The target is a RidA family protein from an unclassified Streptomyces, possibly just one domain of the full protein. The site is a mostly helical surface where nonpolar side chains lie among charged ones.

Target sequence: MSGGPVFTSGQGPLDPATNEMPADFAAQATRVLSNLVAVFEAAGSSKDRIVKCTCYLSDRKNFPEFNRVYREFFADCSPLPARTTVVAQLVREGVLVEIDAVAEV

Starting binder, a nanobody: EVQLVESGGGLVQPGGSLRLSCAASGRTFSKYFMGWFRQAPGQEREFVALIFPGGSVTDYSDSAKGRFTISRDNAKNTVYLQMNSLKPEDTGVYFCAADSSGTYRPDYWGQGTQVTVSS

The two are predicted to dock like this:
Amino acid sequence: MSGGPVFTSGQGPLDPATNEMPADFAAQATRVLSNLVAVFEAAGSSKDRIVKCTCYLSDRKNFPEFNRVYREFFADCSPLPARTTVVAQLVREGVLVEIDAVAEV
Amino acid sequence: EVQLVESGGGLVQPGGSLRLSCAASGRTFSKYFMGWFRQAPGQEREFVALIFPGGSVTDYSDSAKGRFTISRDNAKNTVYLQMNSLKPEDTGVYFCAADSSGTYRPDYWGQGTQVTVSS
């Protein structure tokens, strides 16, 4: 039951089994969020226990679509995780979005 | 618990179209990510398409993108897969799936509907 929070490293949009990533933004954002949940589940947490996401977009033009994907992904959570979103040059070519997060256990 | 029943499969010629439907019953349908997966004989089940609970965000496998469209009607508890420009390699059993957390690892599966593409 009790334990300290779990912190992830930045999660990108690569499928961990195939190392492929989709080209379009909404698919990348979905895969990043899916990867985050998978990491937290392996650590004994869950999607509804995520409390903070720090989100890095490669281009501000993607922010409206990111908002839509994020809100719909967490639509069954109340409250949604707190979020900070910034624009940053991401280190891997082709990556449009990266997220690190914190969850309770 | 969610029960899923697929329909709309059949035999179709290459280049043809089919529309699959999946009727859901049980717990609140609108909370689930819904997806379609397929399995050819001797192969592992593979991802085809996913749609978010709200219906406006979708994802597709590379082989489905541009040819298949997933949609949902939350009032009817139904998810659809419109398959156009069908090819022989699309042959397989198509499964509807419900995924509570969006991890592409569904919690519930339907029984599947056969799609056969051949001349």

Residues are numbered sequentially along each chain, not by an antibody scheme. All structures and binding outcomes here are computed predictions, not measurements.

At the start, the binder's F33 in CDR1 rests on target F73, and F52 in CDR2 lies against target T30, V69, E72 and F73. CDR3 reaches target T30, R31, S34, V37 and E41. Each variant is made from the current lead, initially this starting design, and compared with it.

Change: R105K, in CDR3. Predicted effect on the binder's hold on the target: neither tighter nor looser. The arginine forms a salt bridge with target E41, while the lysine keeps the charge but finds no stable partner. That bridge seems to contribute little, and the edit is not kept.

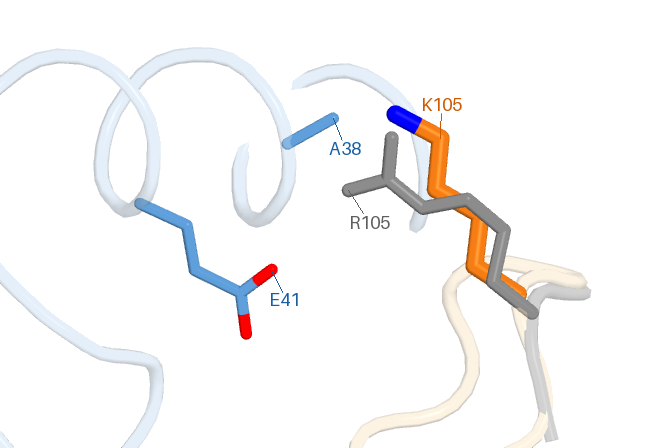
R105K near target A38 and E41, with the old side chain gray, the new one orange and target residues blue. Each close-up shows one of several predicted models, with close polar atoms joined by dashes; a bond that most other predictions lack is treated as absent in the text.

All told, the T103D variant is predicted to bind the target much more weakly. This CDR3 threonine sits against target V37, and with aspartate the complex has no reliable modelled arrangement. A carboxylate is probably a poor neighbour for a nonpolar valine. Threonine stays.

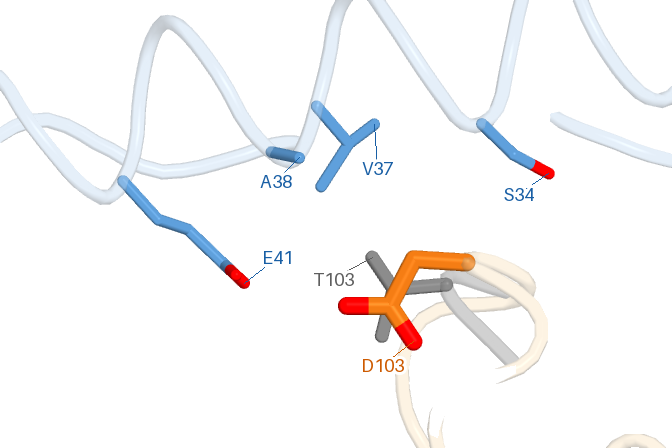
T103D with target S34, V37, A38 and E41.

When you put Y104L into the binder's CDR3, predicted affinity rises. The tyrosine lies across target T30, R31 and S34 and hydrogen-bonds to R31, whereas leucine rests only on S34. The salt bridge from binder D59 to R31 also goes, but binder S56 gains a backbone hydrogen bond to target E72, and binder V57 settles against E72. Perhaps the smaller side chain lets CDR2 seat better. This variant becomes the current lead.

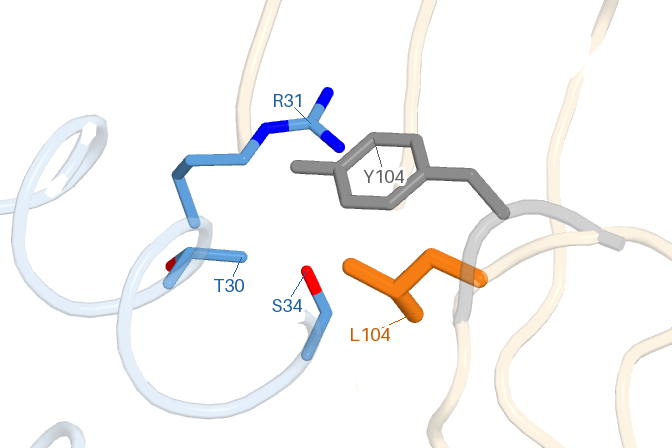
Y104L with target T30, R31 and S34.

Change: D59E in CDR2, with L104F in CDR3. Predicted effect on the binder's hold: looser. The longer glutamate keeps the aspartate's contact with target A27 and adds a hydrogen bond to target T30. Phenylalanine contacts T30 in place of leucine's partner, S34. The new bond does not ensure a gain, but we cannot assign the loss to either edit, and neither is kept.

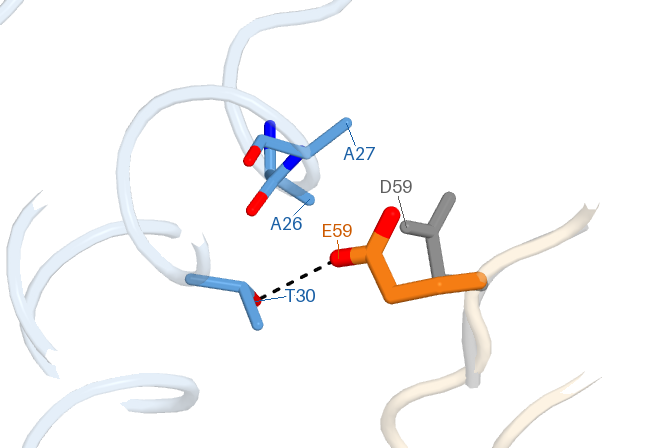
D59E with target A26, A27 and T30.

The variant with L50P in CDR2 and G102K in CDR3 is predicted to bind far more weakly. In the current lead, L50 only grazes target T30, and G102 brushes target S34, V37, K47 and F73. The variant yields no dependable binding geometry. Proline could distort its strand, or lysine could be crowded and repelled near K47. Both edits are dropped.

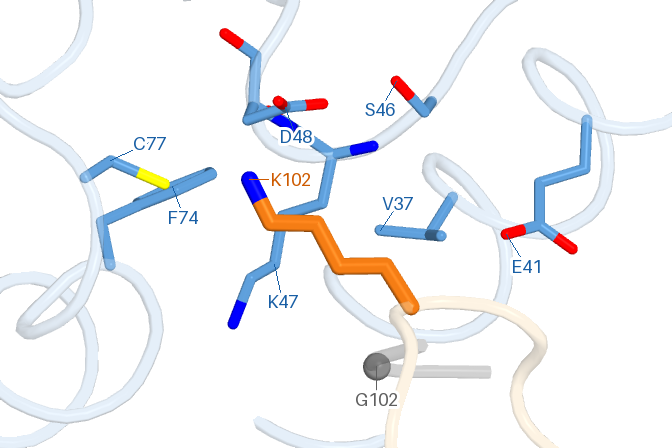
G102K, with the variant laid onto the earlier design's pose, near target V37, E41, K47 and D48.

When you put P53L into CDR2 and P106A into CDR3, predicted affinity rises sharply. The proline at 53 hardly reaches target E72, while leucine extends to D76 in a target loop. Position 106 has no lasting target contact before or after. The new contact suggests a role for leucine, but replacing either proline may also relax its loop, so the credit belongs to the pair. Both edits enter the current lead.

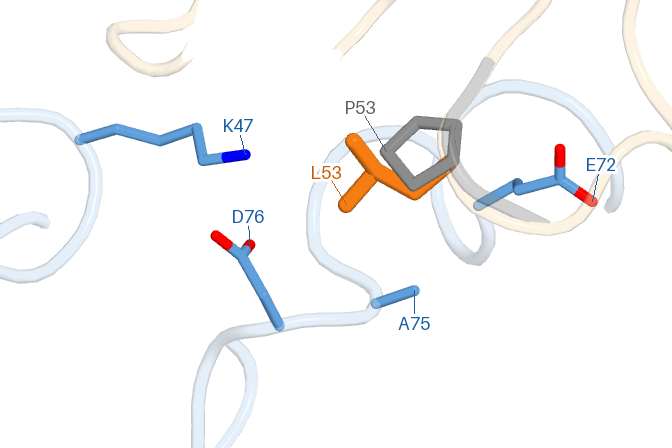
P53L with target K47, E72, A75 and D76.

Change: G54L, in CDR2. Predicted effect on the binder's hold: tighter. Glycine offers only a backbone hydrogen bond to target E72. Leucine keeps it and lays a side chain against target E72 and A75, and binder L53 gains its own backbone bond to E72. Even a glutamate has nonpolar carbons, and covering them while satisfying its polar end plausibly explains the gain. The edit is carried forward.

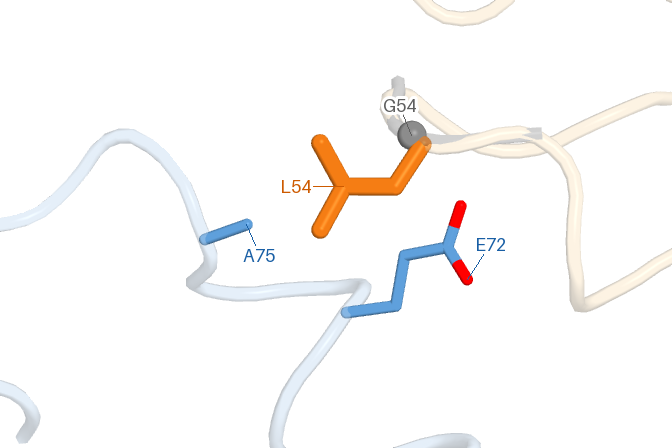
G54L with target E72 and A75.

Made on this newer lead, the T103D variant is predicted to bind much more weakly. This time there is a structure to read. Threonine contacts target V37, while aspartate lies against V37, A38 and E41, bringing negative charge close to E41's own. Repulsion and the cost of burying a carboxylate would fit both results with this edit. Threonine is retained.

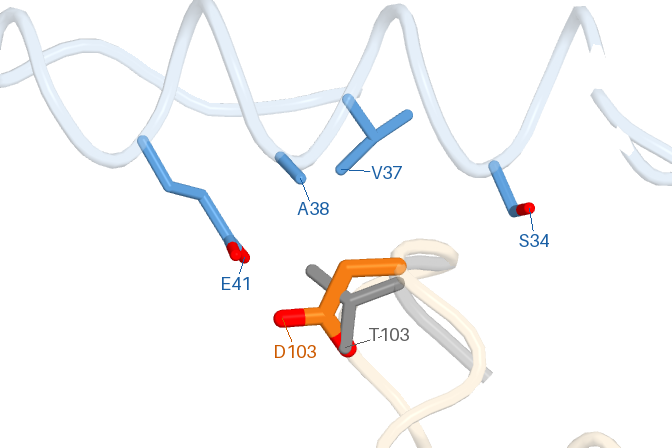
T103D in the later design, with target S34, V37, A38 and E41.

When you put F52Y and L104I into the binder, predicted affinity falls steeply. The contacts of F52 with target T30, V69, E72 and F73, and of L104 with target S34, give way to an uncertain pose. An added hydroxyl may not fit at 52, or isoleucine's branching near the backbone may disturb CDR3. The causes cannot be separated, and the current lead stands.

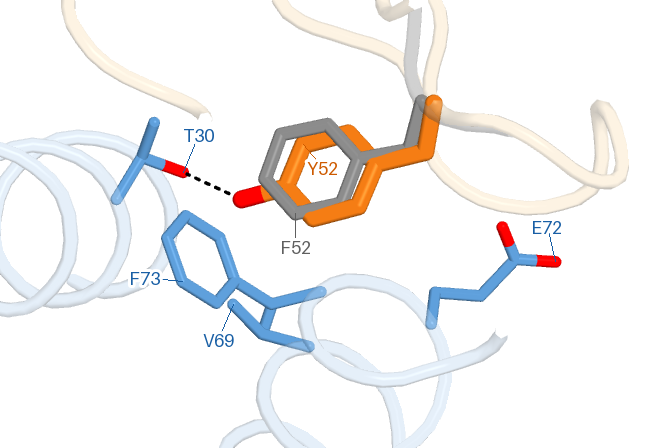
F52Y with target T30, V69, E72 and F73.

Change: F52W alone. Predicted effect on the binder's hold: much looser. Tryptophan touches the same target residues as phenylalanine, and binder K31 gains contact with target D76. However, binder V57 loses its contact with target R68 and its backbone hydrogen bond to target E72. The larger ring probably shifts the rest of CDR2, so an unchanged set of neighbours can hide a poorer fit. Phenylalanine stays.

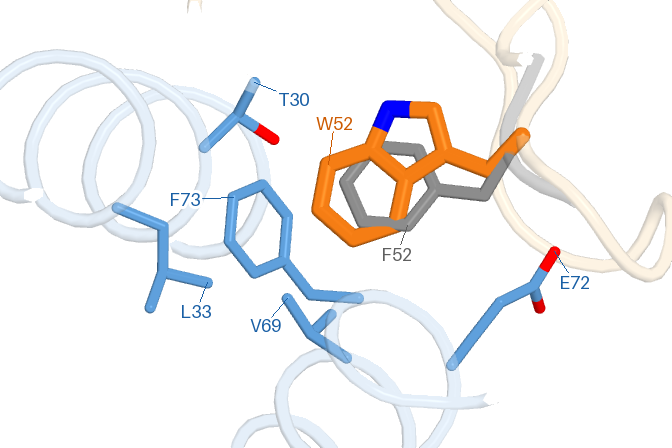
F52W with target T30, L33, V69, E72 and F73.

Overall, the S101V variant is predicted to bind far more weakly. This CDR3 serine only skims target V37, E41 and K47. Valine makes firmer contact with V37, and binder G102 gains a backbone hydrogen bond to target S34. But binder L104 leaves S34, and binder V57 loses its backbone bond to target E72. The local gain seems to cost a better fit elsewhere, and it is not kept.

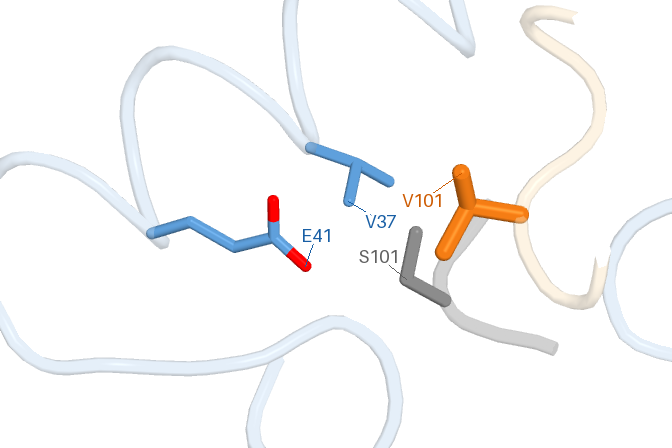
S101V with target V37 and E41.

When you put L104P into the binder, predicted affinity drops markedly. Leucine rests on target S34, whereas proline has no consistent contact. Binder S101 gains a hydrogen bond to target E41 and binder G102 a backbone bond to S34, but binder L53 loses its backbone bond to target E72. Proline likely reshapes CDR3 as well as removing a useful side chain. Leucine remains.

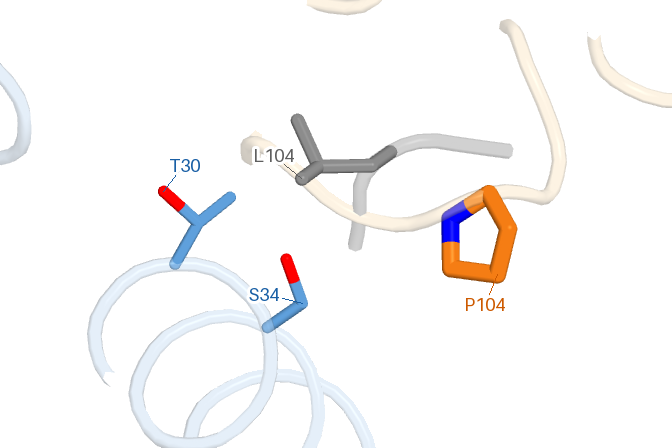
L104P with target T30 and S34.

Change: S101D. Predicted effect on the binder's hold: much looser. Serine's light contacts with target V37, E41 and K47 vanish, and aspartate finds no regular partner. The contacts say little about why. Since valine also fares badly, this position may need a small, neutral side chain, and serine is kept.

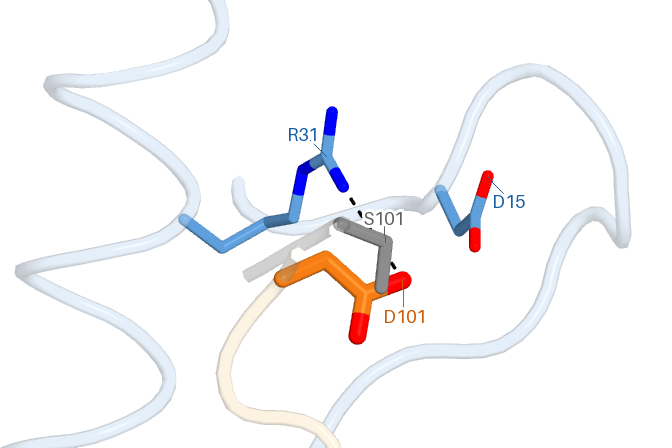
S101D, with the old binder laid onto the new pose, near target D15 and R31.

All told, the L53V variant is predicted to bind much more weakly. Leucine contacts target A75 and D76 and makes a backbone hydrogen bond to target E72. The shorter valine only brushes E72 and A75. This single edit shows that leucine matters in the current lead, probably for its reach, so it stays.

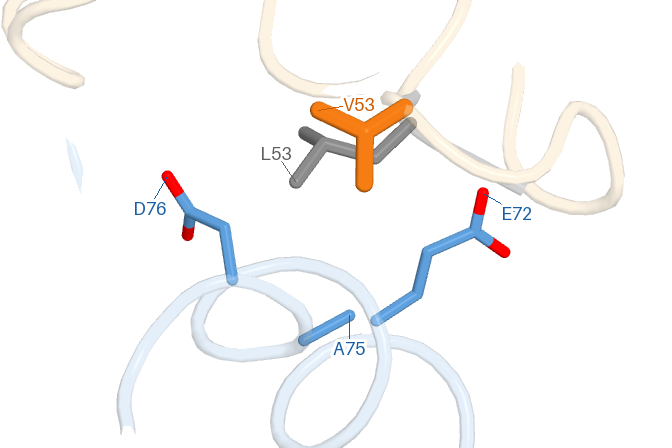
L53V with target E72, A75 and D76.

When you put F52D and L104I into the binder, predicted affinity falls a long way. No trustworthy pose remains to compare with F52's contacts around target V69 and F73, or L104's with target S34. Replacing a ring with a charge beside target E72 should be costly, but L104I is again present and may share the blame. Neither edit is adopted.

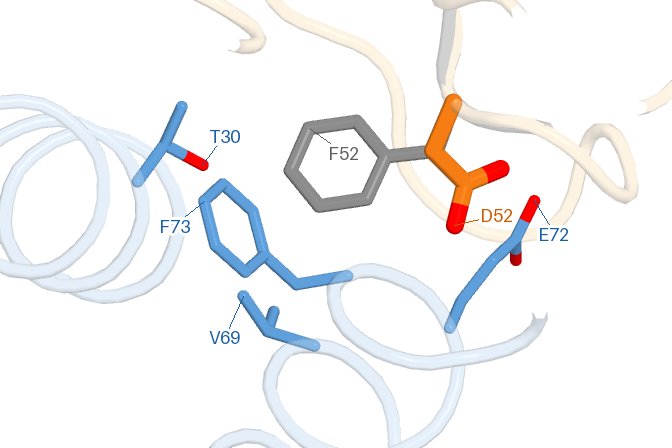
F52D, with the variant laid onto the earlier design's pose, near target T30, V69, E72 and F73.

Change: S56Q in CDR2, with G102L in CDR3. Predicted effect on the binder's hold: much looser. Serine makes backbone hydrogen bonds to target R68 and E72 and also bonds to E72 through its side chain, while glutamine keeps only the backbone link to E72. Leucine turns glycine's glancing contacts into firmer ones with target S34 and F73, including a backbone bond to S34. Meanwhile binder L53 and V57 lose their backbone bonds to E72, and binder L104 leaves S34. Either larger side chain could be displacing the loops, and both are discarded.

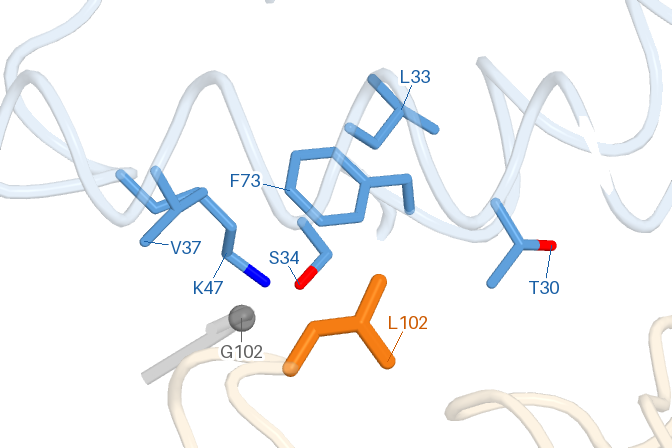
G102L with target L33, S34, V37, K47 and F73.

The best design overall carries P53L, G54L, Y104L and P106A. It is predicted to bind far better than the start, with a confidently modelled interface.

Final sequence: EVQLVESGGGLVQPGGSLRLSCAASGRTFSKYFMGWFRQAPGQEREFVALIFLLGSVTDYSDSAKGRFTISRDNAKNTVYLQMNSLKPEDTGVYFCAADSSGTLRADYWGQGTQVTVSS

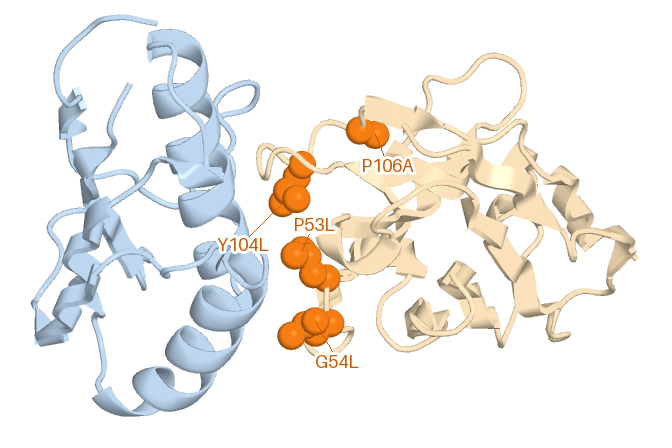
The final complex, with the target pale blue, the binder pale orange and side chains that differ from the start as orange spheres.

The predictions favor an interface centred on CDR2, with binder residues 53 to 57 making backbone hydrogen bonds around target E72. They favor phenylalanine at binder 52, against target T30, V69, E72 and F73, and leucines at binder 53 and 54, reaching the target loop at A75 and D76. Binder F33 on target F73, and binder S56 and V57 beside target R68, complete this patch, though none is tested alone.

In the binder's CDR3, the predictions favor modest, uncharged side chains: serine at 101, threonine at 103 against target V37, and leucine at 104 against target S34. They argue against aspartate at 101 or 103, valine at 53 or 101, tryptophan at 52 and proline at 104. Enlarging binder G102 also looks risky, although that evidence comes only from paired edits. Above all, they disfavor buying a new local contact at the expense of CDR2's hydrogen bonds to target E72.